The binder, an antibody Fv, covered a surface made mostly of strands and adjoining loops on a DUF3127 domain-containing protein from Eubacteriales. Nothing was measured at the bench: the structures and all changes in binding were computed predictions.

Target: MKIYTELTQKVTVITKNATPYDVDGNKGITYRLVVMKDNDVEKIKVVDEKAYNMFQPGQEYLLTGEFDIRNARCGEWKVNGFKK

Starting design: VH: QVQLVQSGAEVKKPGASVKVSCKASGYTSTYPLLSWVRQAPGQGIEWMGWINLNSGSANYAQKVQGRVTMTTDRSTSTAYMDLRSLRSDDTAVYYCARLLDYYDNSSGGPSAKDVWGQGTTVTVSS VL: DVVMTQSPLSLPVTLGQPASISCRSSQSLDNKYGLEFFNWFQQRPGQSPRRLIYKLSDRDSGVPDRFSGSGSGTDFTLKISRVEAEDVGFYYCMQLVKLPFTFGGGTKVEIK

Backbone model:
Amino acid sequence: MKIYTELTQKVTVITKNATPYDVDGNKGITYRLVVMKDNDVEKIKVVDEKAYNMFQPGQEYLLTGEFDIRNARCGEWKVNGFKK
Amino acid sequence: QVQLVQSGAEVKKPGASVKVSCKASGYTSTYPLLSWVRQAPGQGIEWMGWINLNSGSANYAQKVQGRVTMTTDRSTSTAYMDLRSLRSDDTAVYYCARLLDYYDNSSGGPSAKDVWGQGTTVTVSS
Amino acid sequence: DVVMTQSPLSLPVTLGQPASISCRSSQSLDNKYGLEFFNWFQQRPGQSPRRLIYKLSDRDSGVPDRFSGSGSGTDFTLKISRVEAEDVGFYYCMQLVKLPFTFGGGTKVEIK
């Protein structure tokens, strides 16, 4: 079960990171945004490449995201888009 | 190639204001944040803030908050920094810069370098 | 504000000798992804600054391998293994973890 949420405050996307990984032959890419919120810089994961490609560095967004409670490794909050 | 070209040197009296321009050529929308920094004679570098060249939104360092306005004119690809109520300790070289405060470590990540304007000397003297 | 303190302020070095520049932050710059938000800048006499090292230890393109960066927490170091004449100038550390972004006070490297 996924829980969908949205932030109530805009954040600035400073940049985007796509980091390849290889865990026991299982290859993939981790997508992250580097954001500024309340003058602090943070990294936040993005659910997939489609959502990742929606963001432009240097712009402000009201982020939306999801939390999957079925799996502890997938239980972290991840960005899935933004509200217009 | 991205180039930042600044307006010429300024000599001002205390209490006046100065408006420094920064024309961006070859600038892409990939990283629209443009920083302004300054360097007083014989001193270090002070970050004054940034402006988003696409939206016009600015974020100012607290030390200059209330005295600085950063604006952009997209039709001429020019950013402006207006510093008011000048004091002698505002004497500095002012730079506009694309600092590129980020990288990813993928093989396809951005390889763009930081870009600096040539600097604009502002002298505030009685 | 995060205060960045550099030492020494002036560093006279004989050509071919190593140089070491220290930078200390007023608070820890660690995060769960490492120290991605710490840079070193070089400013040659009469020129604009340029980025030398990013992500704590990664050299920018065209930067000779005699330059290396290291550190953690609050303590950071830029090393030049063998100083050359072209290395004369000012060096600044910069944190990008928290606004306002802040630079160290600078270290002048000179040949003497």

Numbering ran sequentially along each chain. At the start, the heavy chain lay over target I14, T15, N17, P57 and G58. The light chain covered target V34, M36, N39, V41 and K43.

The first design changed D to Y at heavy position 104 and L to S at light position 96, and was predicted to bind worse than the start. The aspartate, in CDR-H3, had rested against target N17, while the leucine only grazed V41. No reliable pose emerged, leaving the cause unclear.

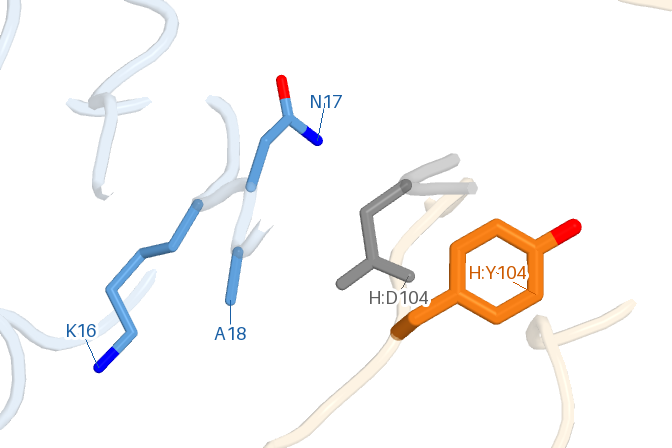
Heavy D to Y at position 104, overlaid on the earlier pose near target K16, N17 and A18, with the old side chain gray, the new orange and the target blue. These views use one predicted model apiece and draw its polar contacts as dashes; the description keeps to bonds found in a majority of the models.

With Y to V at heavy position 102 and E to Q at light position 36, predicted affinity fell. The tyrosine had packed against target I14 and T15, and the glutamate had formed a salt bridge with K43. The new pose was uncertain, but losing either the ring or the charge could have been costly.

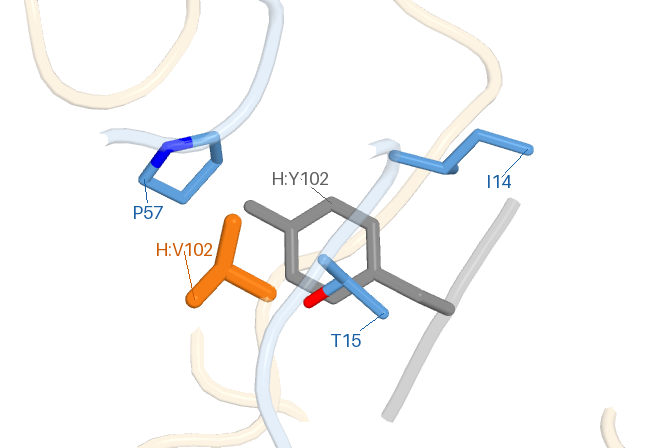
Heavy Y to V at position 102, overlaid on the earlier pose beside target I14, T15 and P57.

Two CDR-H3 edits, S to D at heavy position 106 and P to G at 110, lowered predicted affinity. The serine had brushed target A18 and P20, and the proline had no consistent contact. Glycine may have loosened the loop, though no dependable pose was available to check.

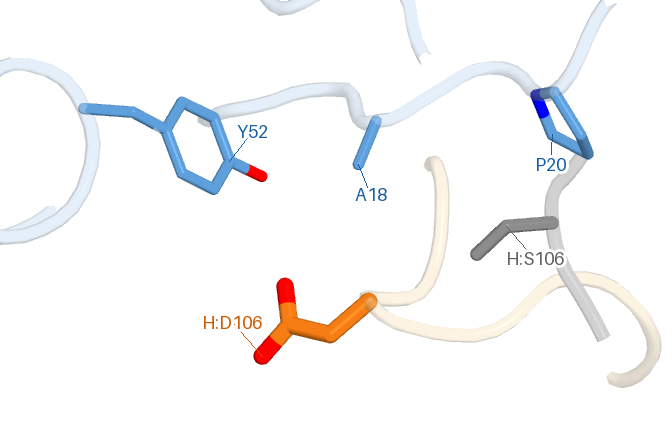
Heavy S to D at position 106, overlaid on the earlier pose near target A18, P20 and Y52.

A design with K to R at light position 32 and Y to Q at 33 was predicted to bind better and became the current lead. Where the CDR-L1 lysine had found no regular partner, arginine formed a salt bridge with target E76. Glutamine lay against target K43, as tyrosine had. The added charge pair was a plausible but unisolated cause.

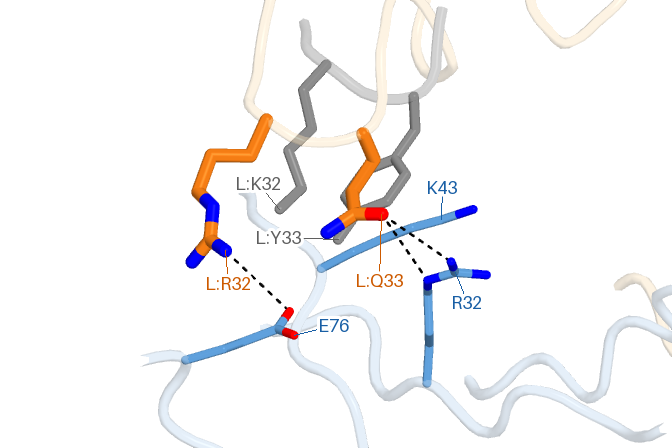
Light K to R at position 32 and Y to Q at 33, with target R32, K43 and E76.

Predicted affinity fell with Y to F at heavy position 102 and F to R at light position 37. The tyrosine had packed against target T15, and the phenylalanine across V34, V41, E42 and K43. The pose became unreliable. Arginine probably suited two valines and a lysine poorly, although the missing hydroxyl could also have mattered.

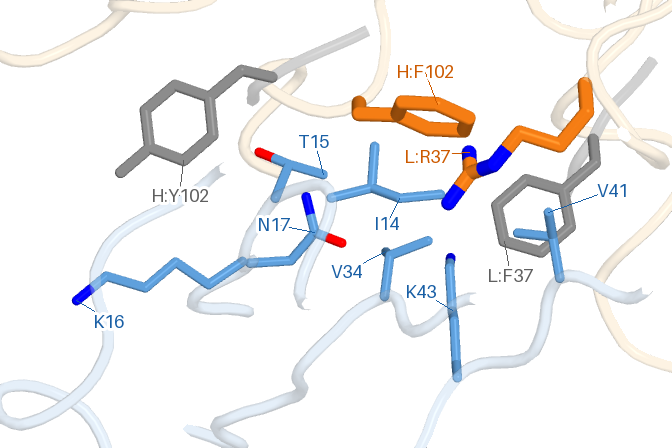
Heavy Y to F at position 102 and light F to R at 37, near target T15, V34, V41 and K43.

Changing R back to K at light position 32, with L to G at light position 99, left predicted affinity about level, so the current lead stayed. The bridge to target E76 disappeared. Glycine kept the backbone hydrogen bond to target N39 but lost leucine's packing against M36 and N39. As the pose shifted, light F37 and V97 lost their hold on target V41, while heavy Y31 gained contacts with I14, P57 and G58, perhaps compensating.

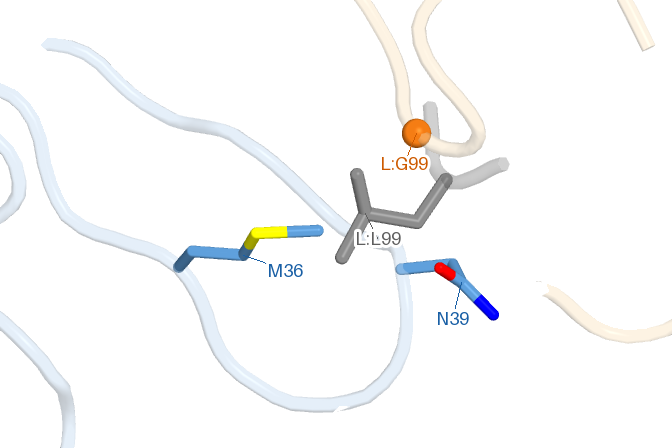
Light L to G at position 99, beside target M36 and N39.

The design carrying S to Q at heavy position 29 and L to R at heavy position 100 was predicted to bind worse. The serine had only skimmed target P57, and the leucine had no lasting contact. With no trustworthy new pose, the contacts offered no explanation.

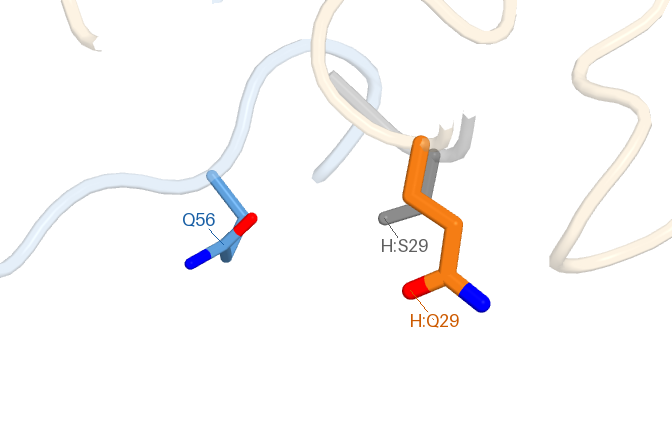
Heavy S to Q at position 29, overlaid on the earlier pose near target Q56.

D to S at heavy position 101, together with Q back to Y at light position 33, reduced predicted affinity. The aspartate had grazed target T15, and the glutamine had leaned on K43. The complex could not be placed reliably, and neither edit could be singled out.

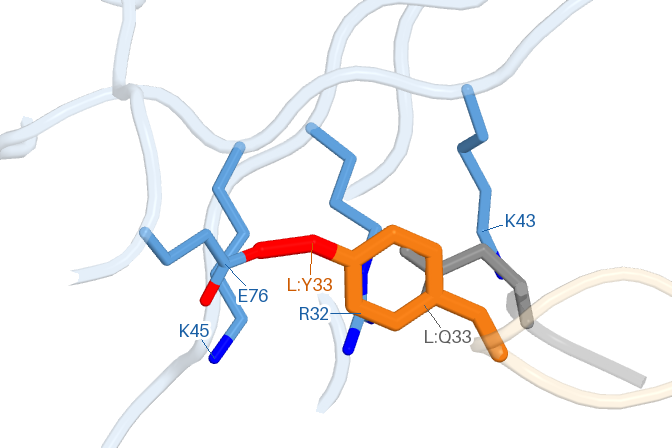
Light Q to Y at position 33, near target R32, K43, K45 and E76.

N to I at heavy position 52 and N to W at heavy position 105 made little difference to predicted affinity and were not kept. In CDR-H2, a hydrogen bond to the target G58 backbone gave way to packing against I14, P57 and G58. Tryptophan reached target I29, where asparagine had held nothing steadily, and heavy Y103 met A18 in a shifted pose. The added packing may only have offset the lost bond.

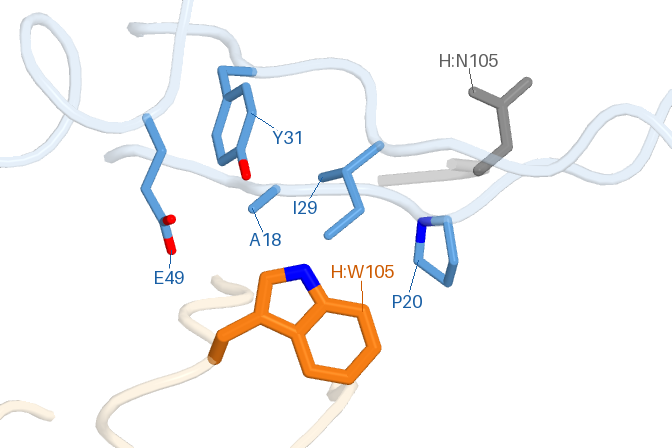
Heavy N to W at position 105, with the old binder overlaid on the new pose near target A18, P20 and I29.

With L to K at light position 99 alone, predicted affinity rose sharply, giving a new current lead. Like leucine, this CDR-L3 lysine packed against target M36 and N39 and kept the backbone hydrogen bond to N39. The contacts therefore did not explain the gain. One possibility was that its long side chain preserved the packing while bringing positive charge toward the acidic target D40.

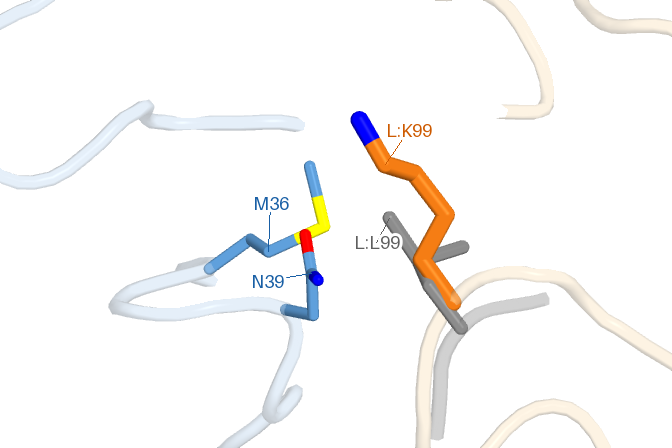
Light L to K at position 99, against target M36 and N39.

N to P at heavy position 52 and N to H at heavy position 59 gave a design predicted to bind worse. The asparagine at 52 had been hydrogen bonding to the target P57 backbone, whereas proline, which has no donor, only packed against G58. Histidine turned a glancing contact with target M36 into packing, but light K98 lost contact with N39. The missing bond or a constrained loop may have contributed.

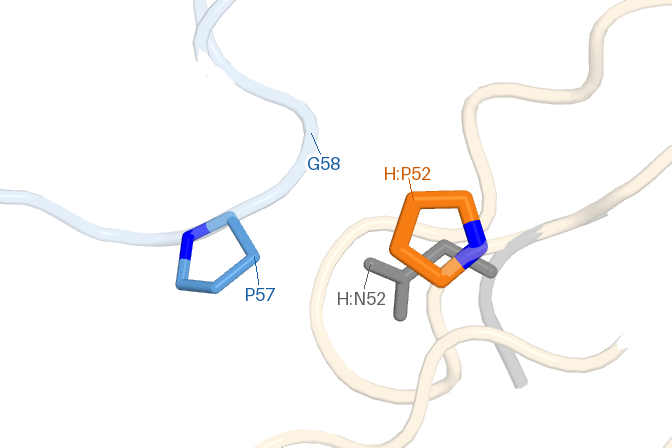
Heavy N to P at position 52, beside target P57 and G58.

Predicted affinity rose with L to D at light position 35 and V to G at light position 97, and both passed into the current lead. Neither residue at 35 touched the target consistently. Glycine retained valine's backbone hydrogen bond to target V41, and heavy Y102 gained packing against T15. The benefit may have been indirect, through how the loops settled.

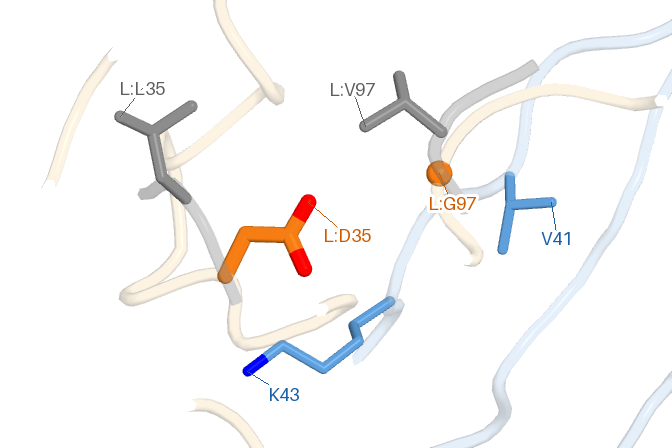
Light L to D at position 35 and V to G at 97, near target V41 and K43.

S to I at heavy position 106 and P to H at heavy position 110 left predicted affinity essentially unchanged and were dropped. Serine had brushed target A18, E49 and Y52, while isoleucine brushed only A18. Position 110 still had no steady partner, so little changed at the interface.

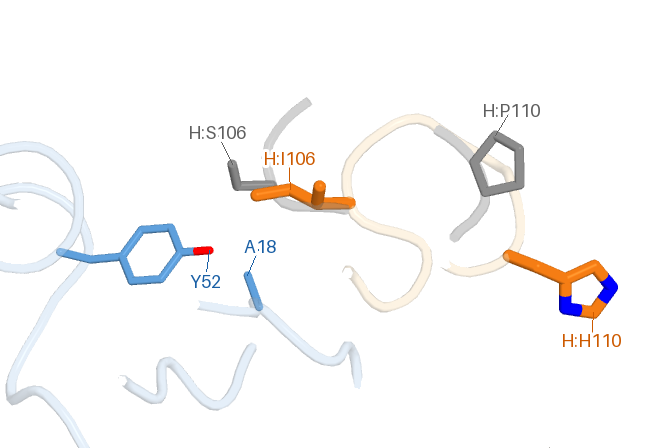
Heavy S to I at position 106 and P to H at 110, with target A18 and Y52.

The design with D to Q at heavy position 101 and Y to N at heavy position 103 was predicted to bind better and took over as the current lead. Glutamine only grazed target T15, giving up aspartate's hydrogen bond, but position 103 exchanged packing against N17 for a backbone hydrogen bond to it. Heavy Y102 gained packing against target N17 and V34, and light E36 against K43. Together, the edits seemed to seat CDR-H3 more closely along the strand.

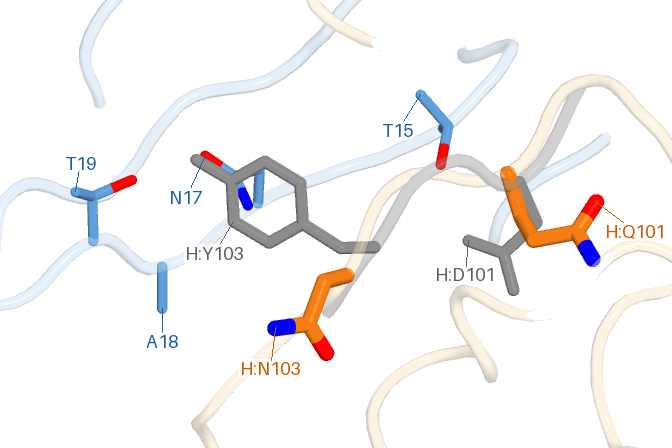
Heavy D to Q at position 101 and Y to N at 103, along target T15, N17, A18 and T19.

On its own, P to H at heavy position 110 scarcely moved predicted affinity, and the current lead stood. Neither side chain engaged the target consistently, which fitted a position outside the interface.

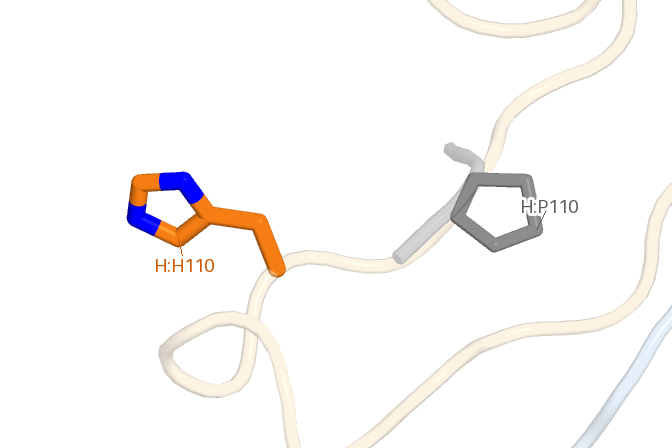
Heavy P to H at position 110, with the old binder overlaid on the new pose and no target residue near enough to draw.

With S to T at heavy position 106 and K to H at light position 99, predicted affinity fell. Threonine packed against target A18, which serine had only brushed. Histidine still packed against M36 and N39, but a different hydrogen bond to N39 replaced the one between backbones. Heavy W50 gained target T12, heavy Y31 lost T15, and a like-charge approach between light K55 and target R32 disappeared. Losing lysine's charge or its backbone pairing could have outweighed the gains.

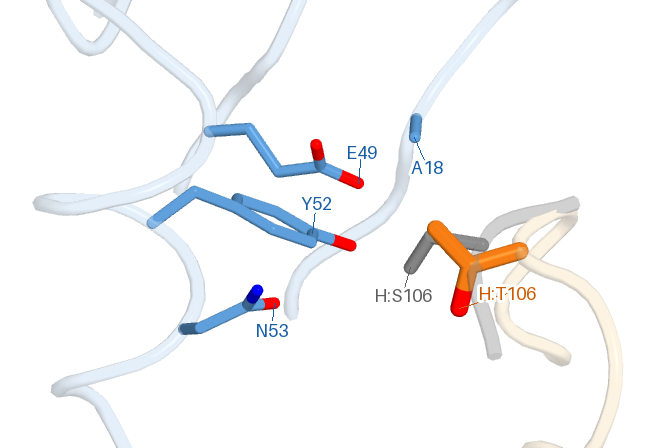
Heavy S to T at position 106, near target A18, E49, Y52 and N53.

The best design overall carried heavy Q101 and N103 with light R32, Q33, D35, G97 and K99. It had a confidently modelled interface and was predicted to bind far better than the start.

Final design: VH: QVQLVQSGAEVKKPGASVKVSCKASGYTSTYPLLSWVRQAPGQGIEWMGWINLNSGSANYAQKVQGRVTMTTDRSTSTAYMDLRSLRSDDTAVYYCARLLQYNDNSSGGPSAKDVWGQGTTVTVSS VL: DVVMTQSPLSLPVTLGQPASISCRSSQSLDNRQGDEFFNWFQQRPGQSPRRLIYKLSDRDSGVPDRFSGSGSGTDFTLKISRVEAEDVGFYYCMQLGKKPFTFGGGTKVEIK

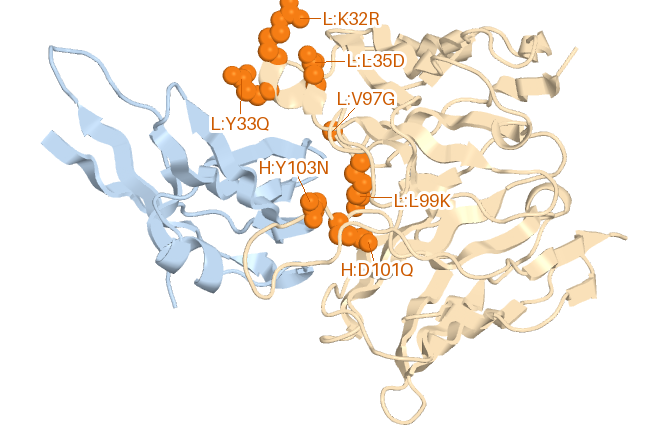
The final complex, with the target pale blue, the binder pale orange and the changed side chains as orange spheres.

The predictions favored backbone hydrogen bonds along two stretches of the target: heavy Y102 and N103 to T15 and N17, and light G97 and K99 to V41 and N39. Lysine was the preferred side chain at light 99, the clearest single gain, while glycine sufficed at 97. Aromatic and aliphatic residues covered the nonpolar patches, with heavy L33, W50 and L100 on target I14, and light F37 on V34 and V41.

Polar partners completed the fit. Heavy N52 bonded to the target G58 backbone and heavy D104 to target Y52, while light E36 paired with K43 and light K98 with D40. The bridge from light R32 to target E76 was not among the final contacts.

The predictions argued against shrinking heavy Y102, neutralizing light E36, putting arginine at light 37, proline at heavy 52 or histidine at light 99, although each was tried only alongside another edit. Added bulk at heavy 105, 106 and 110 brought no predicted gain.